SdhE is an FAD assembly factor from Pseudomonadota. The site modelled here was a mostly helical surface, with a tryptophan and a hydrophobic patch flanked by charged residues, and the binder was a nanobody.

Target sequence: MYSEEDIRRLTWQSRRGMWELDLLFVPFMENHFRDQSVEDQDRFVKLLDCEDQELFLWFMQREKPADPDMERAVTVVLDCVRASKV

Starting nanobody: EVQLVESGGGLVQAGGSLRLSCAASGFTSNTFLDGWYRQAPGKQRVVVASISDSGSIRYPDSVKGRFTISRDNAKNTVYLQMNSLKPEDTAVYYCAKLLLLTTGLSYHWGQGTQVTVSS

Here is the predicted structure of the unmutated complex.
């Protein structure tokens, strides 16, 4: 579904300029994106289109996404990145 | 629970140097960032140095070339070397860690250490 060119483009898009988000999204793209189902890959791609301030509040769990697909995408990123830490 | 304790603050003349230490206790293996922040009277707390778990470092232009962050993982301690100090650097200095908890991303702060630079 996603080509290596697509993954390179998405990896670039994952660099947000907000370091808190970069520390989640960059390792997710490098280490976990290829292993996700197509459905979860599609959810993450939609997540990258959201604004940084909204994303930050979701990942700080200060707000809950109204869209269940975005809620799932946030959970998948947190679970994958947390599991990769020792 | 993570606890952070700053030390090394004090009074120094302009042009002088100080080295701050931030000793961490508790579970810190899930740290994404360590940072030094400062707050001058009547002003907002601002970042003056950050280091990621991969070792990438960032400084604002106001301190670049004068301040150096470093980390000793064996001692669970983060340092800020401050050189060529100016009266404008007078502030309470805080260390902070950005952790990934089961409840998401979370910043944890020390209590602060006073740095006073006399002219």
């Amino acid at each position: 579904m996603y080509s290596e060119e697509d993954i390179r483009r998405l990896t670039w898009q994952s660099r947000r300029g907000m370091w808190e988000l970069d520390l989640l999204f960059v390792p997710f793209m490098e280490n976990h994106f290829r292993d996700q189902s197509v459905e979860d890959q599609d959810r993450f791609v939609k997540l990258l289109d959201c604004e940084d301030q909204e994303l930050f509040l979701w990942f700080m769990q200060r707000e809950k996404p109204a869209d269940p697909d975005m809620e799932r995408a946030v959970t998948v990123v947190l679970d994958c990145v947390r599991a990769s830490k020792v | 629970e993570v606890q952070l304790v700053e030390s090394g603050g004090g009074l120094v003349q302009a042009g002088g140097s100080l080295r701050l230490s931030c000793a961490a206790s508790g579970f810190t293996s899930n740290t994404f960032l360590d940072g030094w922040y400062r707050q001058a009277p009547g002003k907002q707390r601002v970042v003056v140095a950050s280091i990621s778990d991969s070792g990438s470092i960032r400084y604002p232009d106001s301190v670049k070339g004068r301040f150096t962050i470093s980390r000793d993982n064996a001692k669970n301690t983060v340092y800020l070397q401050m050189n060529s100090l100016k009266p404008e650097d007078t502030a309470v200095y805080y260390c902070a860690k950005l952790l990934l908890l089961t409840t998401g991303l979370s910043y944890h702060w020390g209590q602060g250490t006073q740095v006073t630079v006399s002219s």

Every structure was predicted, and every binding outcome was computed from those structures rather than measured. Numbering runs sequentially along each chain, with no antibody scheme. The parent sequence means the best design at that point.

The first variant had histidine in place of Ser29, arginine in place of Asn30, methionine in place of Ser52 and phenylalanine in place of Leu105. In CDR1, Ser29 and Asn30 had grazed target Lys85, while Ser52 in CDR2 lay against target Trp19. Leu105 in CDR3 had covered target Leu24, Phe59 and Met60, with a backbone hydrogen bond to Phe59. Versus the parent sequence, predicted binding was far weaker. No reliable pose emerged, so the loss could not be traced to one edit.

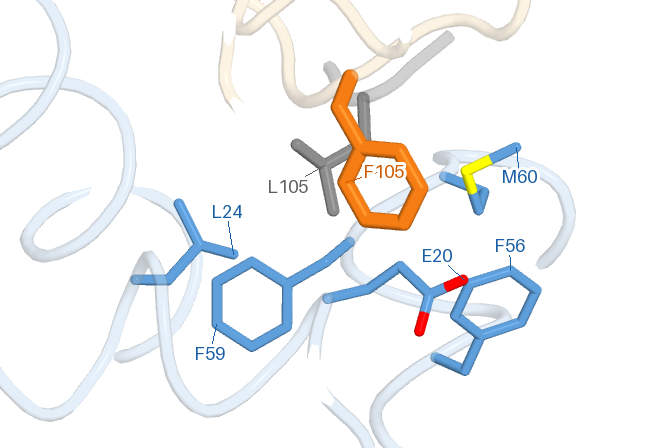
Phenylalanine (orange) in place of Leu105 (gray), overlaid on the parent's pose, with target Glu20, Leu24, Phe56, Phe59 and Met60 in blue. In every panel, a dashed line is a polar contact in that particular model; a bond that most other predictions lack is treated as absent in the text.

Next came tyrosine in place of Arg58 in CDR2 and, in CDR3, isoleucine in place of Leu98, serine in place of Leu101 and tyrosine in place of Gly104. On the target, the old residues had respectively touched Trp19, touched Glu20, made a backbone hydrogen bond to Arg82, and skimmed Phe59, Gln61 and Leu78. Set against the parent sequence, this variant was far inferior in modelled binding. Its placement was too uncertain to show why, and the starting design stayed.

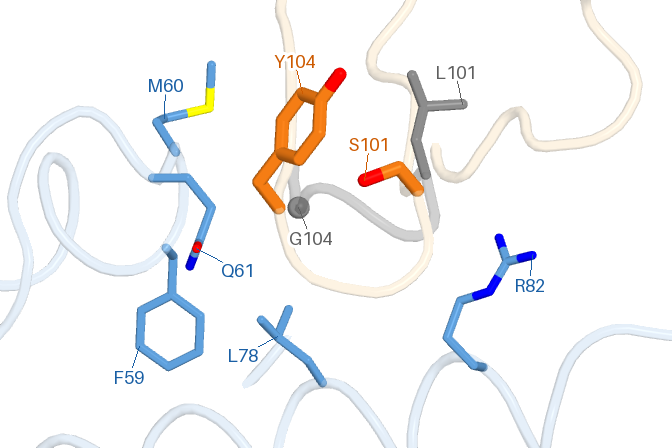
Tyrosine in place of Gly104 and serine in place of Leu101, with target Phe59, Met60, Gln61, Leu78 and Arg82.

Tyrosine in place of Arg58 was then tried alone, changing a side chain that had rested on target Trp19. If this edit was introduced, binding was expected to weaken. The nanobody had no dependable pose, but an aromatic ring was apparently no automatic match for a nearby tryptophan.

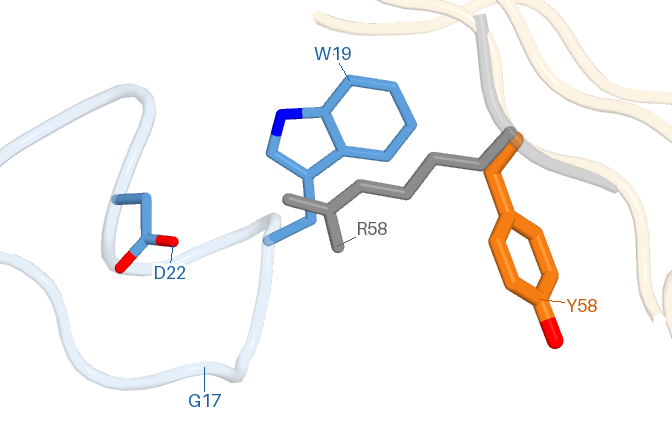
Tyrosine in place of Arg58, overlaid on the parent's pose, with target Gly17, Trp19 and Asp22.

Methionine in place of Arg58 modified the same contact with target Trp19, and predicted affinity fell. Again the pose was unresolved. Both replacements removed a positive charge, so arginine may have supplied a cation–π interaction with the indole or an attraction to nearby acidic target residues. Arg58 was retained.

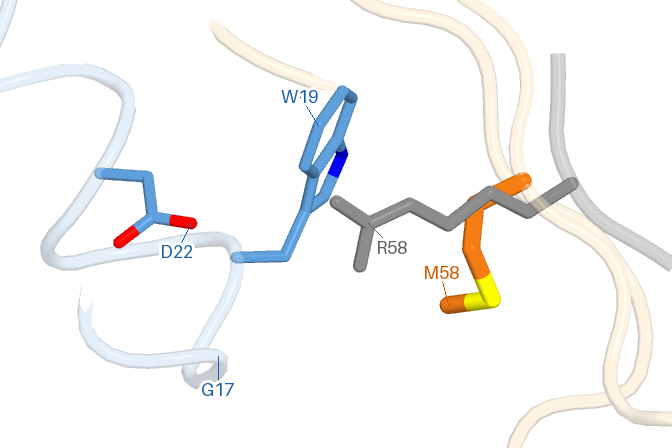
Methionine in place of Arg58, with target Gly17, Trp19 and Asp22.

Another variant put aspartate in place of Leu101, the CDR3 residue whose backbone bonded to target Arg82. With this edit, computed binding came out about equal to that of the parent sequence, which was kept. The hydrogen bond survived, probably because a main-chain contact asks little of the side chain.

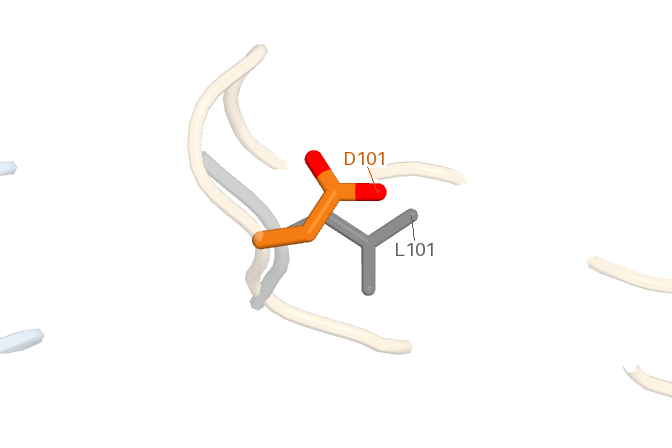
Aspartate in place of Leu101, with no target residue near enough to draw.

Serine in place of Thr103 removed a methyl group from a CDR3 residue that only brushed target Gln61. The model suggested that this left affinity about where it was. Serine made the same glancing contact, so the methyl seemed to contribute little. The edit was not carried forward.

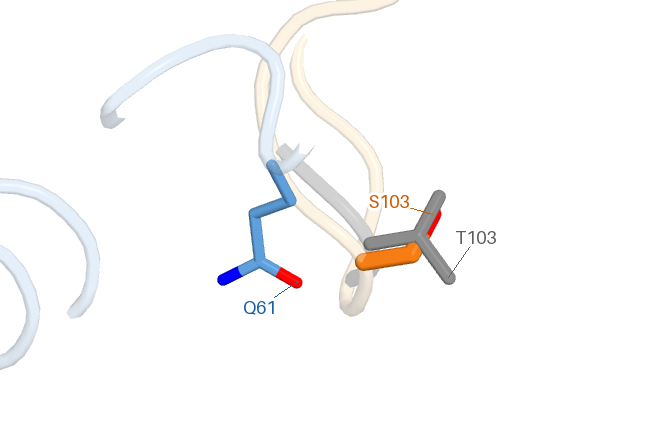
Serine in place of Thr103, beside target Gln61.

In CDR2, arginine in place of Ser50 lengthened a small residue that sat against target Trp19. Compared with the parent sequence, predicted binding was stronger. Arg50 kept the tryptophan contact and added a salt bridge to target Glu20. Its reach and positive charge likely let it serve both neighbours at once, and this variant became the parent sequence.

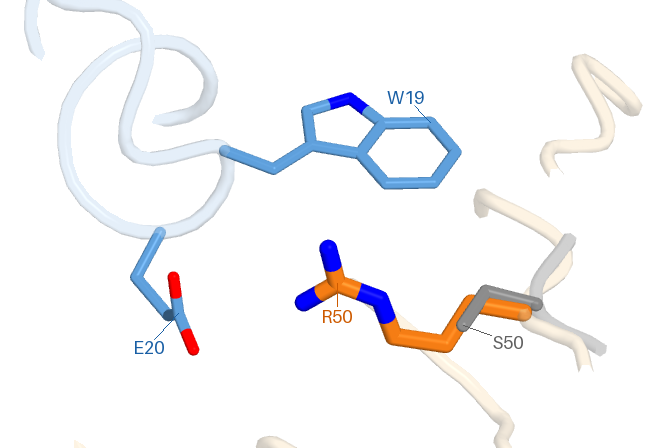
Arginine in place of Ser50, with target Trp19 and Glu20.

Isoleucine in place of Leu105 reshaped the CDR3 side chain lying on target Leu24, Phe59 and Met60. Set beside the parent sequence, the variant was indistinguishable in modelled binding. Isoleucine preserved those contacts and the backbone bond to target Phe59, and also reached target Phe56. The patch appeared to accept either isomer, with no clear reward for the added contact, so leucine stayed.

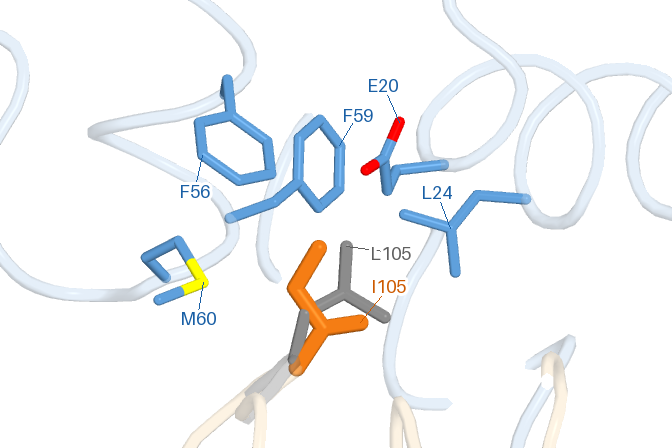
Isoleucine in place of Leu105, with target Glu20, Leu24, Phe56, Phe59 and Met60.

One position along, isoleucine went in place of Ser106, which had scarcely reached target Met60. Once this edit was introduced, binding was predicted to weaken. Isoleucine hardly touched that methionine either, although binder Tyr107 now leaned on it. The contacts did not explain the loss, and the edit was dropped.

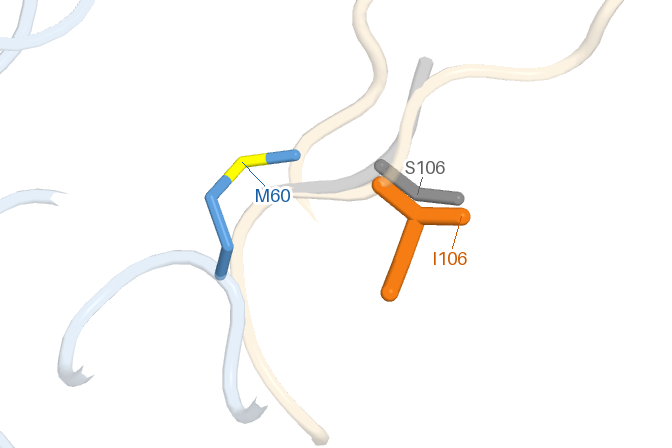
Isoleucine in place of Ser106, near target Met60.

A broader variant combined phenylalanine in place of Asn30, histidine in place of Arg50, tyrosine in place of Leu98 and arginine in place of Leu105. Asn30 had grazed target Lys85, Arg50 had engaged target Trp19 and Glu20, Leu98 had touched that same glutamate, and Leu105 had occupied the hydrophobic patch. Through these edits, computed affinity fell steeply, and no credible pose remained. Losing the salt bridge and pushing a charge into a nonpolar patch were plausible causes, though neither was tested alone.

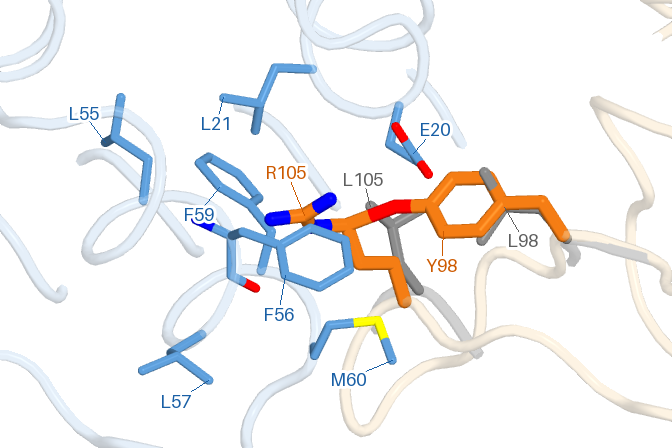
Arginine in place of Leu105 and tyrosine in place of Leu98, overlaid on the parent's pose, with target residues including Glu20, Phe56, Phe59 and Met60.

Threonine in place of Gly104 added a side chain where CDR3 passed lightly over target Phe59, Gln61 and Leu78. With it, predicted binding came out far weaker than for the parent sequence. Yet threonine hydrogen-bonded to the backbone of target Phe59 and Met60 and pressed against Gln61, while binder Leu100, Thr103 and Tyr107 gained contacts too. None of that explained the result. A β-branched residue may have strained the loop, but that was only a guess.

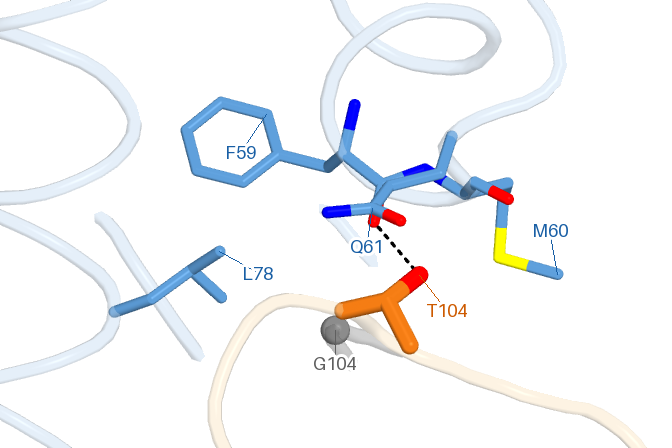
Threonine in place of Gly104, with target Phe59, Met60, Gln61 and Leu78.

Back in CDR2, threonine in place of Ser52 enlarged a residue adjoining target Trp19. The model suggested that this left affinity lower than before. Threonine touched both Trp19 and Leu23 of the target, but binder Leu33 lost its contact with that leucine, and binder Ser56 came off the tryptophan. The extra methyl probably disturbed its neighbours' fit, and serine was kept.

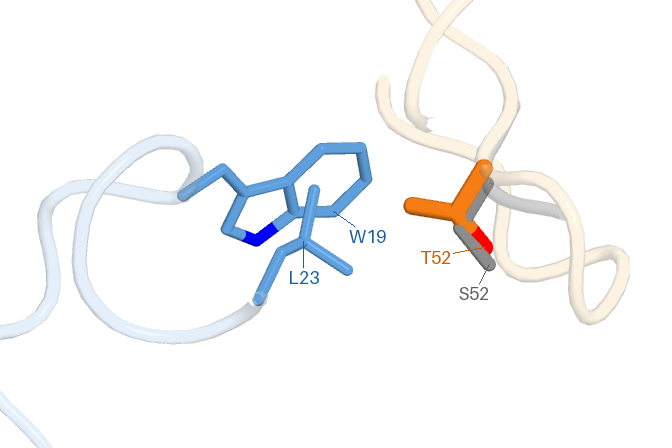
Threonine in place of Ser52, with target Trp19 and Leu23.

Isoleucine in place of Leu98 was then tested by itself, at the CDR3 position resting against target Glu20. Relative to the parent sequence, modelled binding was weaker. Ile98 made no steady target contact. Binder Thr103, Leu105 and Tyr107 picked up contacts, but Phe32 left target Val81, Leu101 lost its bond to target Arg82, and Leu105 no longer lay against target Phe59. Moving the branch nearer the backbone seemed to have shifted the loop, and the edit was discarded.

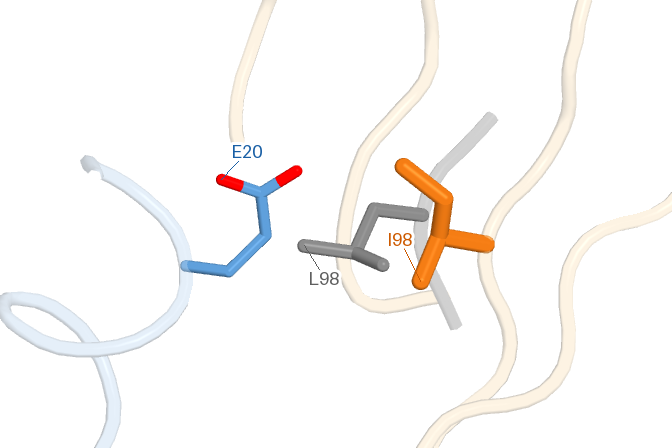
Isoleucine in place of Leu98, beside target Glu20.

In CDR1, methionine went in place of Phe32, which had spanned target Leu23, Leu24, Val81 and Lys85. Set against the parent sequence, this variant was superior in predicted binding. Met32 retained only the two leucine contacts, so a wider footprint was not the explanation. A flexible side chain may simply have fitted there more comfortably than a rigid ring. Met32 joined Arg50 in the parent sequence.

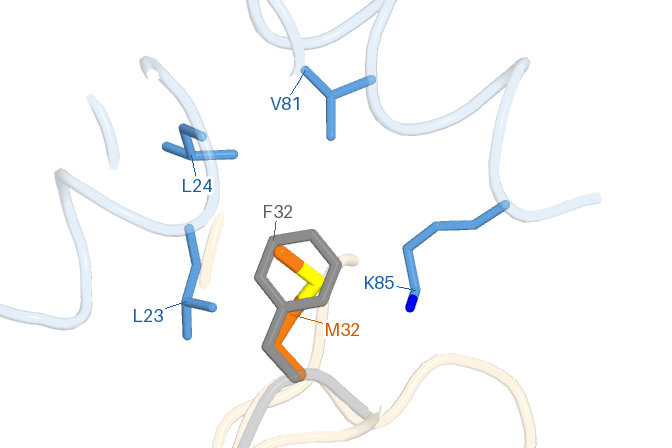
Methionine in place of Phe32, with target Leu23, Leu24, Val81 and Lys85.

The next variant carried leucine in place of Ile57, glutamate in place of Leu101, tyrosine in place of Gly104 and isoleucine in place of Leu105. In this parent, Ile57 in CDR2 only brushed target Trp19, Leu101 grazed target Arg82, and Gly104 skimmed target Phe59, Gln61 and Leu78. Leu105 sat on the hydrophobic patch. When these edits were introduced, binding was predicted to improve, and all four were carried forward.

Tyr104 lay against target Gln61, and Ile105 added target Phe56, while Leu57 and Glu101 stayed peripheral. Binder Leu100 also reached target Lys85, and Thr103 hydrogen-bonded to target Gln61. Tyrosine was a tempting explanation, since Ile105 alone had been neutral, but no variant isolated it. Its earlier appearance in a much weaker combination showed how little a group's result can say about one member.

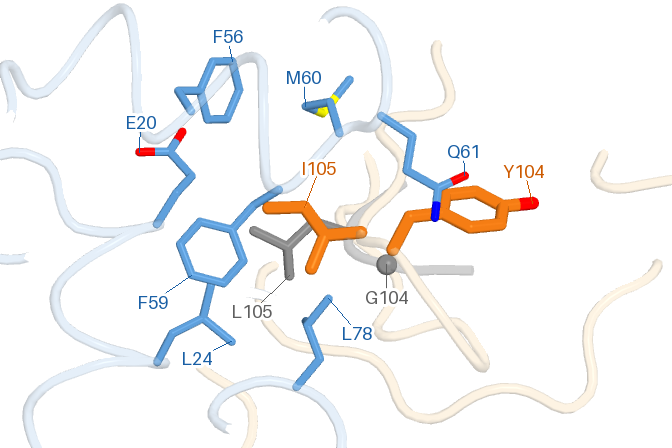
Isoleucine in place of Leu105 and tyrosine in place of Gly104, with target residues including Leu24, Phe56, Phe59, Met60 and Gln61.

Another combination put isoleucine in place of Thr31, tyrosine in place of Arg58, glutamate in place of Thr102 and leucine in place of Ile105. Thr31 in CDR1 had no consistent target contact, Arg58 rested on target Trp19, Thr102 made a backbone bond to target Arg82, and Ile105 covered the hydrophobic patch. With the binder so modified, expected affinity fell.

Tyr58 and Glu102 preserved their positions' contacts, and Ile31 still had none. However, Leu105 lacked the contacts with target Phe56 and Met60, binder Tyr107 also lost Phe56, and binder Ser56 left target Trp19. Looser packing and the loss of Arg58, already unfavorable alone, could both have contributed. The parent sequence was kept.

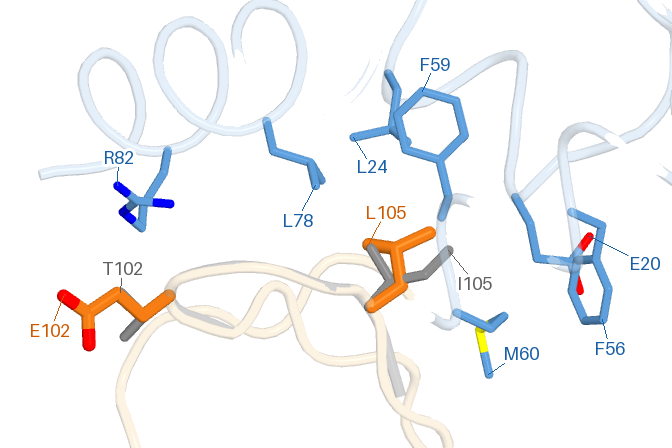
Leucine in place of Ile105 and glutamate in place of Thr102, with target residues including Leu24, Phe56, Phe59, Met60 and Arg82.

The best design overall therefore carried Met32, Arg50, Leu57, Glu101, Tyr104 and Ile105. It had a confidently modelled interface and was predicted to bind far better than the starting nanobody.

Final sequence: EVQLVESGGGLVQAGGSLRLSCAASGFTSNTMLDGWYRQAPGKQRVVVARISDSGSLRYPDSVKGRFTISRDNAKNTVYLQMNSLKPEDTAVYYCAKLLLETTYISYHWGQGTQVTVSS

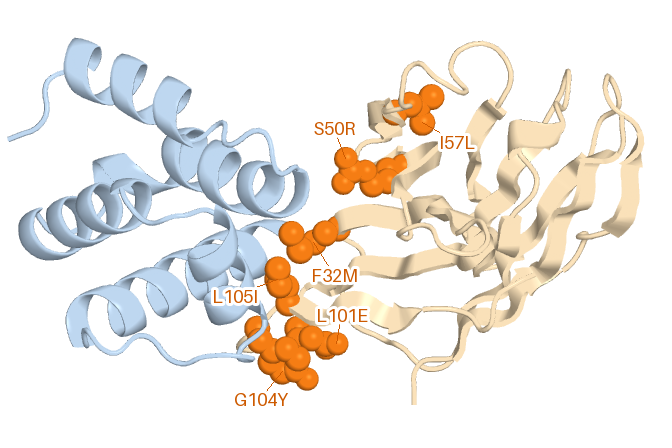
The whole final complex, with the target pale blue, the binder pale orange and side chains that differ from the start as orange spheres.

Taken together, the predictions favored a binder that surrounded target Trp19 with Leu33, Arg50, Ser52, Ser56 and Arg58. Arginine was preferred at 50, where it also paired with target Glu20, and at 58, while 52 did better as a small serine. Binder Leu98 and Tyr107 completed the contacts around that glutamate.

The nonpolar surfaces suited flexible methionine at binder position 32, against target Leu23 and Leu24, and isoleucine or leucine at 105, with its backbone bonded to target Phe59. At the rim, binder Asp53 paired with target Lys85 and Leu100 lay along the same helix, though neither was varied. Thr103 and Tyr104 engaged target Gln61, and binder position 101 tolerated an acidic side chain.

The predictions argued against tyrosine or methionine at 58, threonine at 52 or 104, and isoleucine at 98 or 106. Phenylalanine and arginine at 105 were suspect too, but were seen only in combinations. Extra contacts alone were a poor guide to predicted binding, so an edit was best judged along with its effect on the surrounding loop.